Biochemist: A glutamate near the end of the target's last helix meets a valine, an asparagine and an arginine from the antibody's heavy chain. The target is an effector-associated domain-containing protein from Pseudomonadota, and the binder is an Fv.

Target: MNGASDFAQRSSEVRHLVATADLPSAIRKTMDLVRDFSGREHLDEVTVVSMTFCEIECGRRRDELNFEAAMQEKKKIARQLLGLVGEVEIHLVEVGHA

Starting Fv: VH: QVQLVQSGAEVKKPGSSVKVSCKASGGNFKKHSISWVRQAPGQGLEWMGGIVPRLDAANYAQKFQGRVTITADESTSTAYMELSSLRSEDTAVYYCARLNREYDEDTLRYKLPLDIWGQGTTVTVSS VL: QSALTQPASVSASPGQSITISCTGTSSDIGENNWISWYQQHPGKAPKLLIFDVSKRPSGVSHRFSGSKSGNTASLTISGLQAEDEADYYCSSLVPFTGIVFGTGTKVTVL

Predicted complex (target, then binder):
Amino acid sequence: MNGASDFAQRSSEVRHLVATADLPSAIRKTMDLVRDFSGREHLDEVTVVSMTFCEIECGRRRDELNFEAAMQEKKKIARQLLGLVGEVEIHLVEVGHA
Amino acid sequence: QVQLVQSGAEVKKPGSSVKVSCKASGGNFKKHSISWVRQAPGQGLEWMGGIVPRLDAANYAQKFQGRVTITADESTSTAYMELSSLRSEDTAVYYCARLNREYDEDTLRYKLPLDIWGQGTTVTVSS
Amino acid sequence: QSALTQPASVSASPGQSITISCTGTSSDIGENNWISWYQQHPGKAPKLLIFDVSKRPSGVSHRFSGSKSGNTASLTISGLQAEDEADYYCSSLVPFTGIVFGTGTKVTVL
């Protein structure tokens, strides 16, 4: 497997999952991407994103978070995930190894 | 209004080293990356490597691994490229160029073009 | 790492349009959008024309446009003018590798 091609395909997949609002899959794929191509600092960050998403879903199930508030929190998560993908991209360009 | 100004022309003997400087003005030196690109007479552009001054992290094209060293001095906003074990085929114009690390809100990606170039430094290696 | 393939030369008359191809692999072109184009007049440093496949920086004429299909990126110059006579290079910024330039294309205005 060509490392650059593998990264490009998986990076594009995360961006697609965010665009189609499949945040659970986007989070999982971002965690995998960070694990495979970046360092521990980004892994900690995506772990916090995953935790935040679970808290939003719990709040909705308990009727503690209205629909509009939940949507705003999920948009923040989407921006955070795409930002993380960008950080991994620039890391691989500038450092070139895991 | 960002400028990159390079050191002057050099004439070198085979086996020696050359160190070219690239001073940035009018920009955020730490934020961006500086790349080095050379062009032999009548030839195309060839990337040699680059450095992110903030990270003190350099990477090199495989062809130049072991012969090129790229460094930066944040206090003077100056990047340096040193090429060792010079041969006649190293005769070229050496450019520094800024790799623009701005985030593009429209594409949601870092831009990363070489958007500002120095004037070039001619290095002639002759026996 | 192989250079991206460009035609050695392209020529046309003033007012016509030309297209310069830049062909690589899936990793440097097909799956990669960090693709830029540079113009270089004799004795001068290169100048950025296009980045991110198709975006123009401020101050670059709308006559320059970029696109990509498969493993080939293209620069189109419409309304060709005498000052467009120069060398043109594509580039791709490839993770793990760095920057890869094309072989260059000399544009001649007839």

Structural biologist: The structures and binding outcomes here are all computed predictions, with nothing measured. Numbering runs sequentially along each chain. Binder residues are marked heavy-chain or light-chain, and the rest are the target's.

Biochemist: Heavy-chain Thr107, in CDR-H3, grazes Arg15. Is T107Q predicted to improve recognition of the target?

Structural biologist: No, predicted recognition worsens. Glutamine also only grazes Arg15, and light-chain Pro95 gains contact with Leu92, so the contacts don't explain the decline.

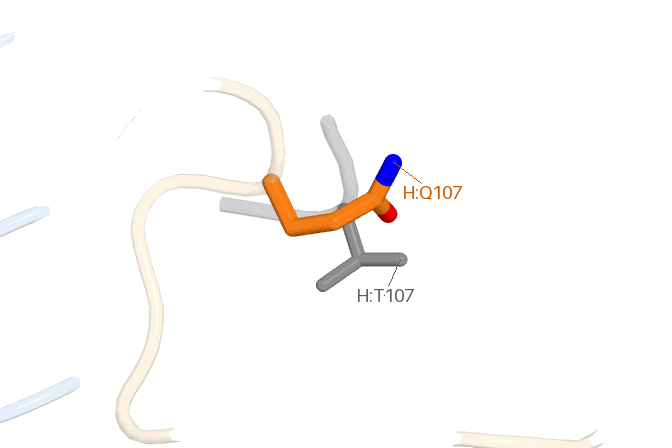
Heavy-chain T107Q, old side chain gray and new orange, with no target residue (blue in other close-ups) near enough to draw. Dashes in these pictures mark polar contacts in a single prediction; the discussion ignores those that don't recur across predictions.

Biochemist: Light-chain Phe96, in CDR-L3, nestles against Gly3, Ala4, Phe37, Leu92 and Gly96, with a backbone hydrogen bond to Leu92. Is modelled binding gained or reduced with F96W?

Structural biologist: Reduced. This candidate can't be placed reliably, though tryptophan may simply be too large for that niche.

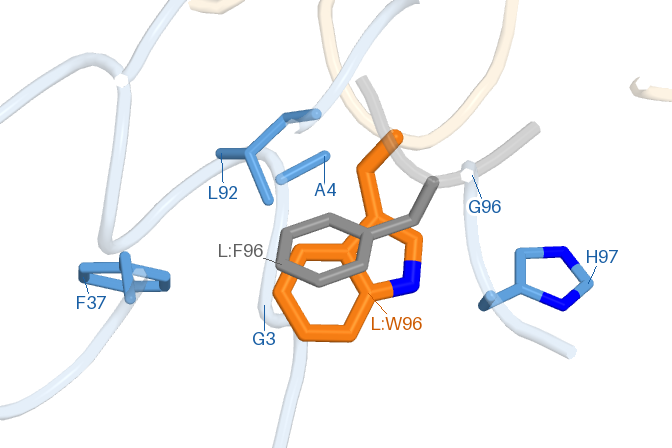
Light-chain F96W with target Gly3, Ala4, Phe37 and Leu92.

Biochemist: Light-chain Glu31, in CDR-L1, hydrogen-bonds to Ser5 and Gln9. Would dropping E31N mean missing a better binder?

Structural biologist: No, it's predicted to bind about the same. Asparagine touches Ala8 and hydrogen-bonds to Ser12 instead, apparently an even trade of polar partners.

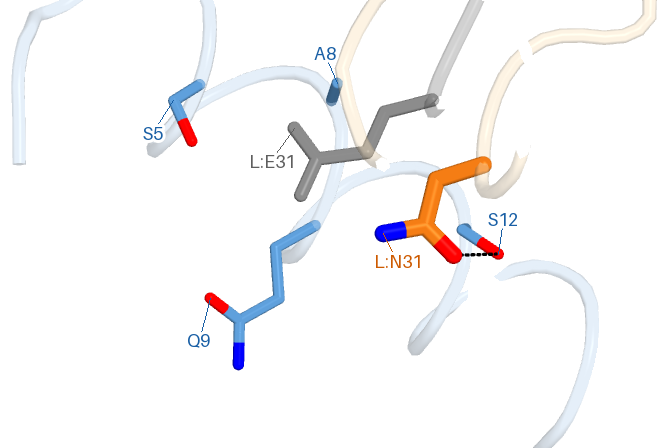
Light-chain E31N with target Ser5, Ala8, Gln9 and Ser12.

Biochemist: In the same loop, light-chain Ser27 rests against Ser5. Where does S27N stand relative to the parent sequence, our best so far?

Structural biologist: Behind it in predicted binding. The model gives no dependable arrangement, so crowding by the larger amide is only a guess.

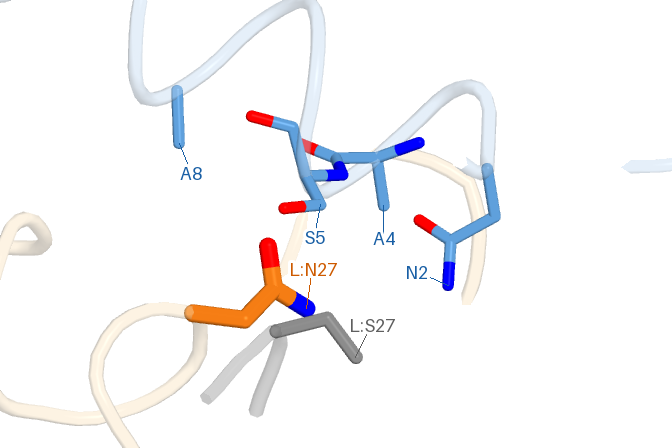
Light-chain S27N with target Asn2, Ala4, Ser5 and Ala8.

Biochemist: Light-chain F96G removes the ring that meets Phe37 and Leu92. Does that hurt or help predicted binding?

Structural biologist: It hurts. Glycine keeps the backbone bond to Leu92 and adds one to His97, but these probably can't replace the ring's hydrophobic packing.

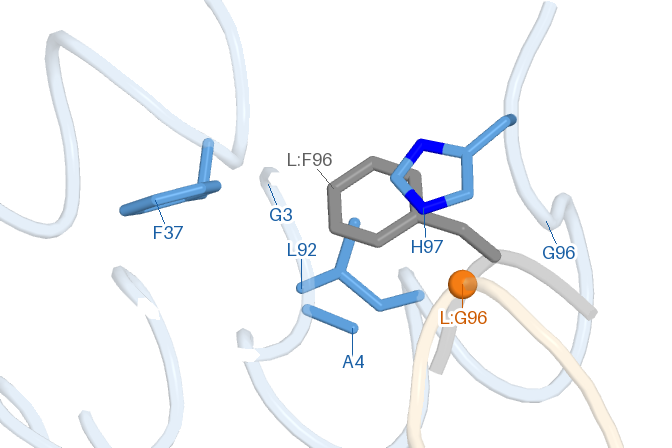
Light-chain F96G with target Phe37, Leu92, Gly96 and His97.

Biochemist: Heavy-chain Val52, in CDR-H2, lies against Glu94, the glutamate I began with. Does V52I confer better recognition?

Structural biologist: No, predicted recognition is far worse. No trustworthy structure emerges, but the space beside Glu94 may be too tight for another methyl group.

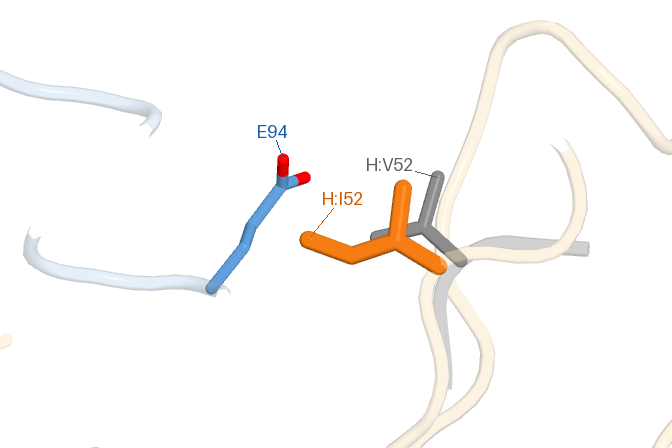
Heavy-chain V52I laid onto the earlier design's pose, with target Glu94.

Biochemist: Light-chain Leu93, in CDR-L3, presses on the target's Val93. Is binding expected to rise or fall with L93A?

Structural biologist: To rise, and this becomes the parent sequence. Alanine hardly reaches Val93, but heavy-chain Leu112 now does. Light-chain Trp34 meets Ile90, and heavy-chain Ser33 hydrogen-bonds to Glu94. Removing bulk seems to let neighbouring loops settle onto the helix.

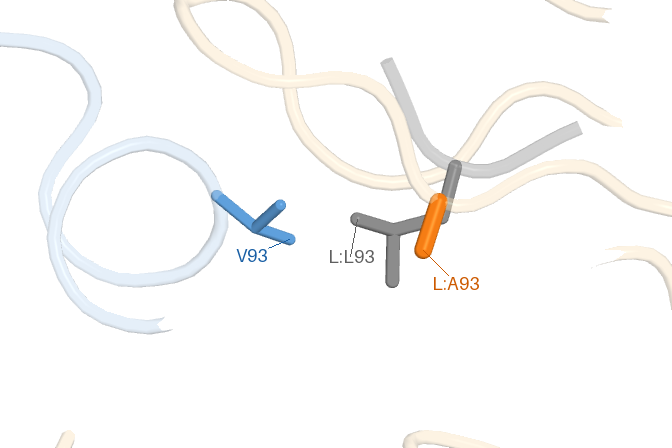
Light-chain L93A with target Val93.

Biochemist: Heavy-chain Pro113, in CDR-H3, has no lasting target contact. If I drop P113Y from the panel, do I miss a better binder?

Structural biologist: Yes, keep it; it's predicted to bind better and becomes the parent sequence. Tyrosine makes no lasting contact either, but heavy-chain Arg54 forms a salt bridge with Glu41, which heavy-chain Leu55 also touches. Heavy-chain Arg109 loses its bridge to Glu89. The benefit is presumably indirect, perhaps through loop shape.

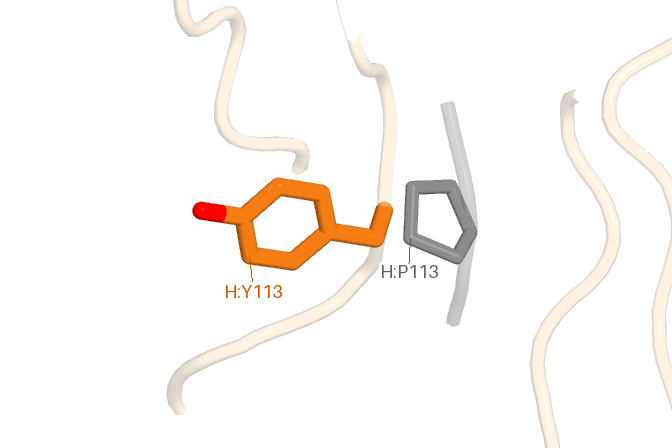
Heavy-chain P113Y, with no target residue near enough to draw.

Biochemist: Light-chain Gly98, in CDR-L3, skims Val93. Where does G98F stand against the new parent sequence?

Structural biologist: Behind it, by prediction. Phenylalanine reaches the target's Gly96, but those Glu41 contacts disappear, and heavy-chain Asn59 moves its hydrogen bond from the backbone of Val93 to that of Glu94. The bulk may shift the whole fit.

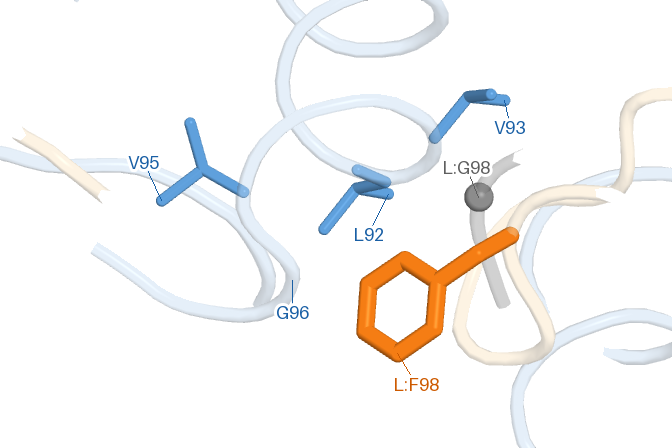
Light-chain G98F with target Leu92, Val93, Val95 and Gly96.

Biochemist: Light-chain Phe96 now touches Gly3, Ala4, Phe7, Phe37, Leu92 and His97. Say whether F96G hurts or helps in this setting.

Structural biologist: It hurts predicted binding again. Glycine retains only the backbone bond to Leu92. With both glycine and tryptophan falling short, the niche appears sized for phenylalanine.

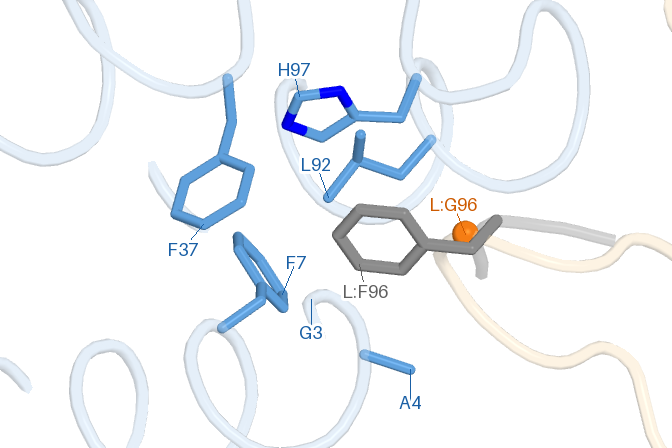
Light-chain F96G with target Phe7, Phe37, Leu92 and His97.

Biochemist: Heavy-chain Tyr103, in CDR-H3, brushes Arg79 and Gly83. Does Y103L improve recognition?

Structural biologist: No, modelled recognition worsens. Leucine holds no consistent contact, and heavy-chain Leu55 leaves Glu41. A shorter, branched side chain may be unable to reach the helix.

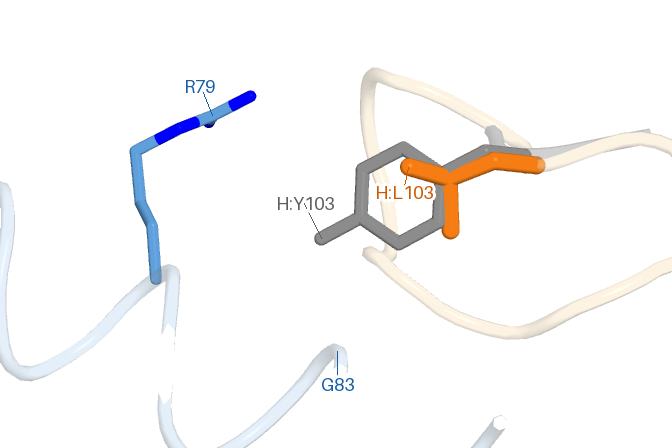
Heavy-chain Y103L with target Arg79 and Gly83.

Biochemist: Light-chain Val94, in CDR-L3, lightly touches Leu92 and Val93. Is binding gained or reduced with V94A?

Structural biologist: Neither; the prediction is essentially unchanged. Alanine still grazes Val93, while light-chain Pro95 trades Val93 for Phe7 and Glu89. The valine side chain probably contributes little.

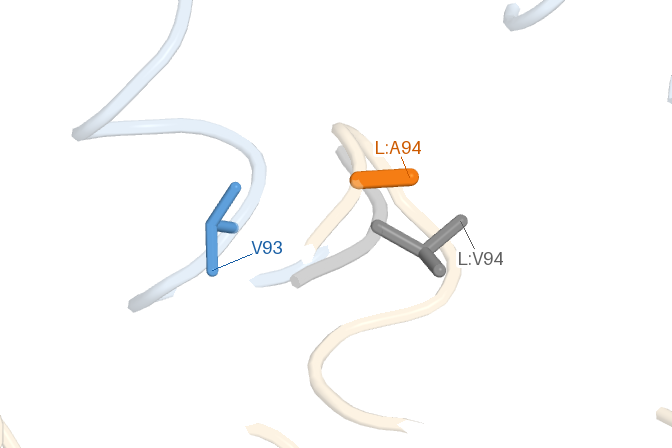
Light-chain V94A with target Val93.

Biochemist: Heavy-chain Glu105, in CDR-H3, forms a salt bridge with Arg79. Would leaving out E105Q cost me a better binder?

Structural biologist: No, expected binding is about the same. Neutral glutamine loses the bridge and scarcely meets Arg79, suggesting that the charge pair adds little, as is common when water competes.

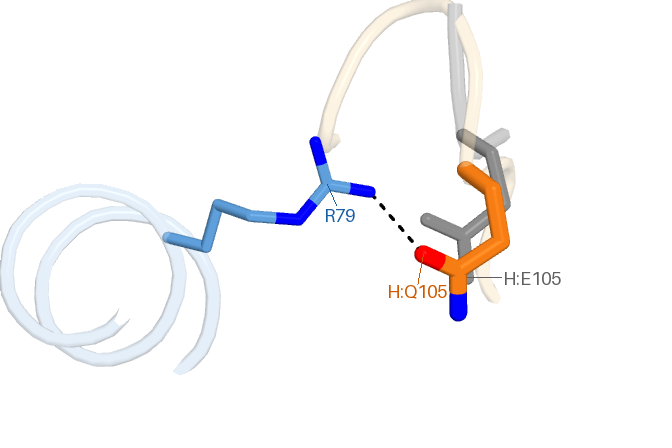
Heavy-chain E105Q with target Arg79.

Biochemist: Heavy-chain Y103F removes the hydroxyl from the tyrosine brushing Arg79 and Gly83. How does this candidate compare with the parent sequence?

Structural biologist: It's ahead in predicted binding and is carried forward. Phenylalanine settles against Gly83, where the lack of a side chain leaves room for a flat ring. Given leucine's result, the ring seems useful, and it may sit better without the hydroxyl.

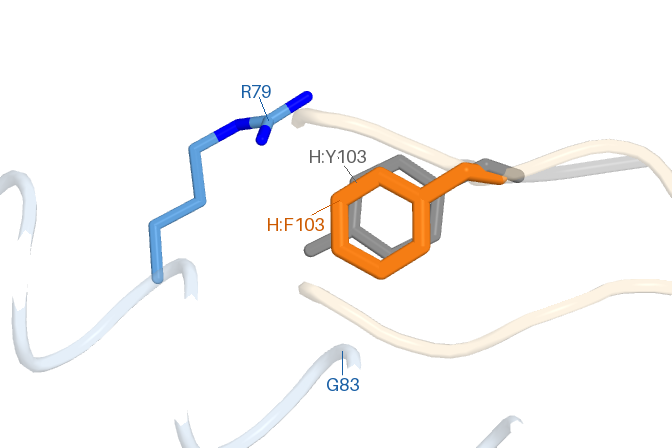
Heavy-chain Y103F with target Arg79 and Gly83.

Biochemist: Heavy-chain E105D shortens the acid paired with Arg79. Does that replacement hurt or help?

Structural biologist: Neither, in the model. Aspartate keeps the salt bridge. Taken with glutamine, this suggests that neither charge nor exact length matters much here.

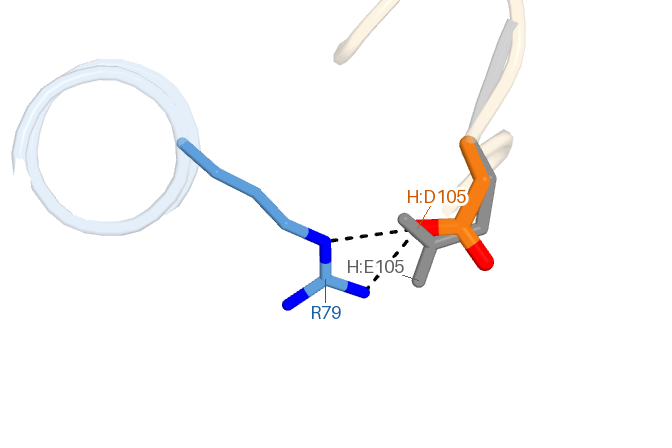
Heavy-chain E105D with target Arg79.

Biochemist: Light-chain V94T puts a hydroxyl where valine skims Leu92 and Val93. Does it improve recognition?

Structural biologist: No; predicted recognition is about the same. Threonine just brushes Val93, and light-chain Pro95 picks up Phe7 and Leu92. As with alanine, the position seems to tolerate small side chains.

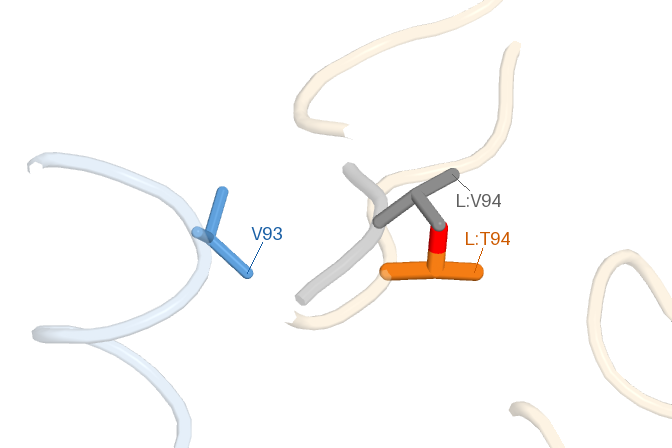
Light-chain V94T with target Val93.

Biochemist: Heavy-chain Tyr110, in CDR-H3, lies along Gly83, Gly86, Glu87 and Ile90, hydrogen-bonding to Glu87. Is computed binding gained or reduced with Y110V?

Structural biologist: Greatly reduced. Valine reaches only Gly86 and Ile90. Heavy-chain Arg101 also loses its salt bridge to Glu94, and heavy-chain Leu112 leaves Ile90. Tyrosine probably anchors the loop on this flat stretch of helix, though the replacement doesn't separate the ring's role from the hydroxyl's.

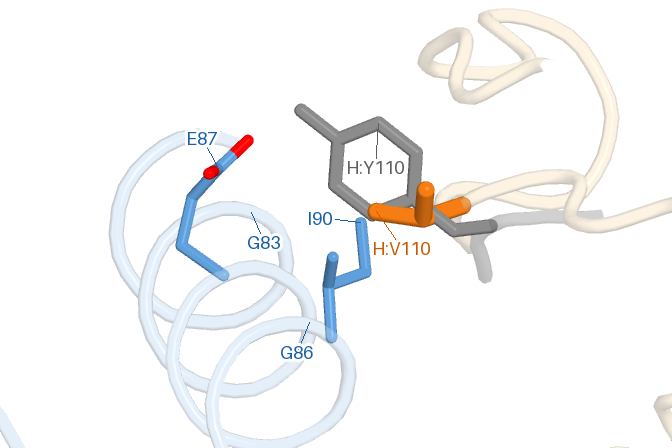
Heavy-chain Y110V with target Gly83, Gly86, Glu87 and Ile90.

Biochemist: Heavy-chain Ser33, in CDR-H1, touches and hydrogen-bonds to Glu94. Would skipping S33Y mean missing a better binder?

Structural biologist: No, it's predicted to bind about as well. Tyrosine leans on Glu94 without the hydrogen bond, and heavy-chain Ala57 loses Val95. The ring's broader surface may compensate.

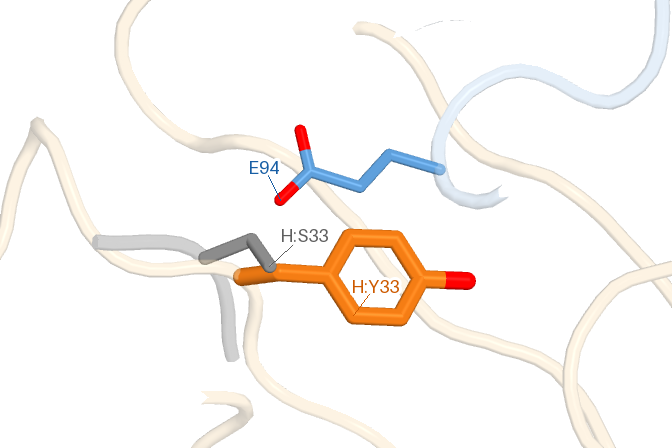
Heavy-chain S33Y with target Glu94.

Biochemist: Which candidate is best overall?

Structural biologist: The one combining light-chain L93A with heavy-chain P113Y and Y103F. It's predicted to bind far better than the start, with a confidently modelled interface.

Its sequence: VH: QVQLVQSGAEVKKPGSSVKVSCKASGGNFKKHSISWVRQAPGQGLEWMGGIVPRLDAANYAQKFQGRVTITADESTSTAYMELSSLRSEDTAVYYCARLNREFDEDTLRYKLYLDIWGQGTTVTVSS VL: QSALTQPASVSASPGQSITISCTGTSSDIGENNWISWYQQHPGKAPKLLIFDVSKRPSGVSHRFSGSKSGNTASLTISGLQAEDEADYYCSSAVPFTGIVFGTGTKVTVL

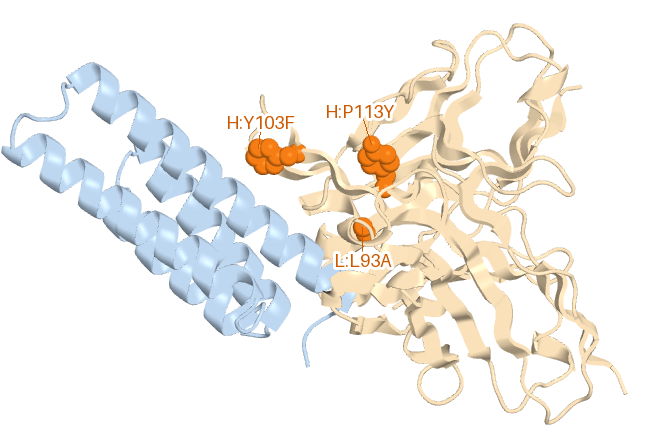
The whole final complex, target pale blue and binder pale orange, with side chains that differ from the start as orange spheres.

Biochemist: So what does this target want from a binder?

Structural biologist: The predictions favor well-fitted aromatic rings: light-chain Phe96 in the niche by Phe37 and Leu92, heavy-chain Tyr110 across Gly86 and Ile90 with its bond to Glu87, and heavy-chain Phe103 over Gly83. Around Glu94, they favor compact heavy-chain Val52, alongside a salt bridge from heavy-chain Arg101, which no replacement tests directly. They also prefer a small alanine at light-chain 93 and, apparently indirectly, tyrosine at heavy-chain 113.

Light-chain 31 and 94 and heavy-chain 33 and 105 tolerate the replacements tried. The predictions argue against extra bulk at heavy-chain 52 and 107 or light-chain 27, 96 and 98, and against removing the rings at light-chain 96 or heavy-chain 103 and 110.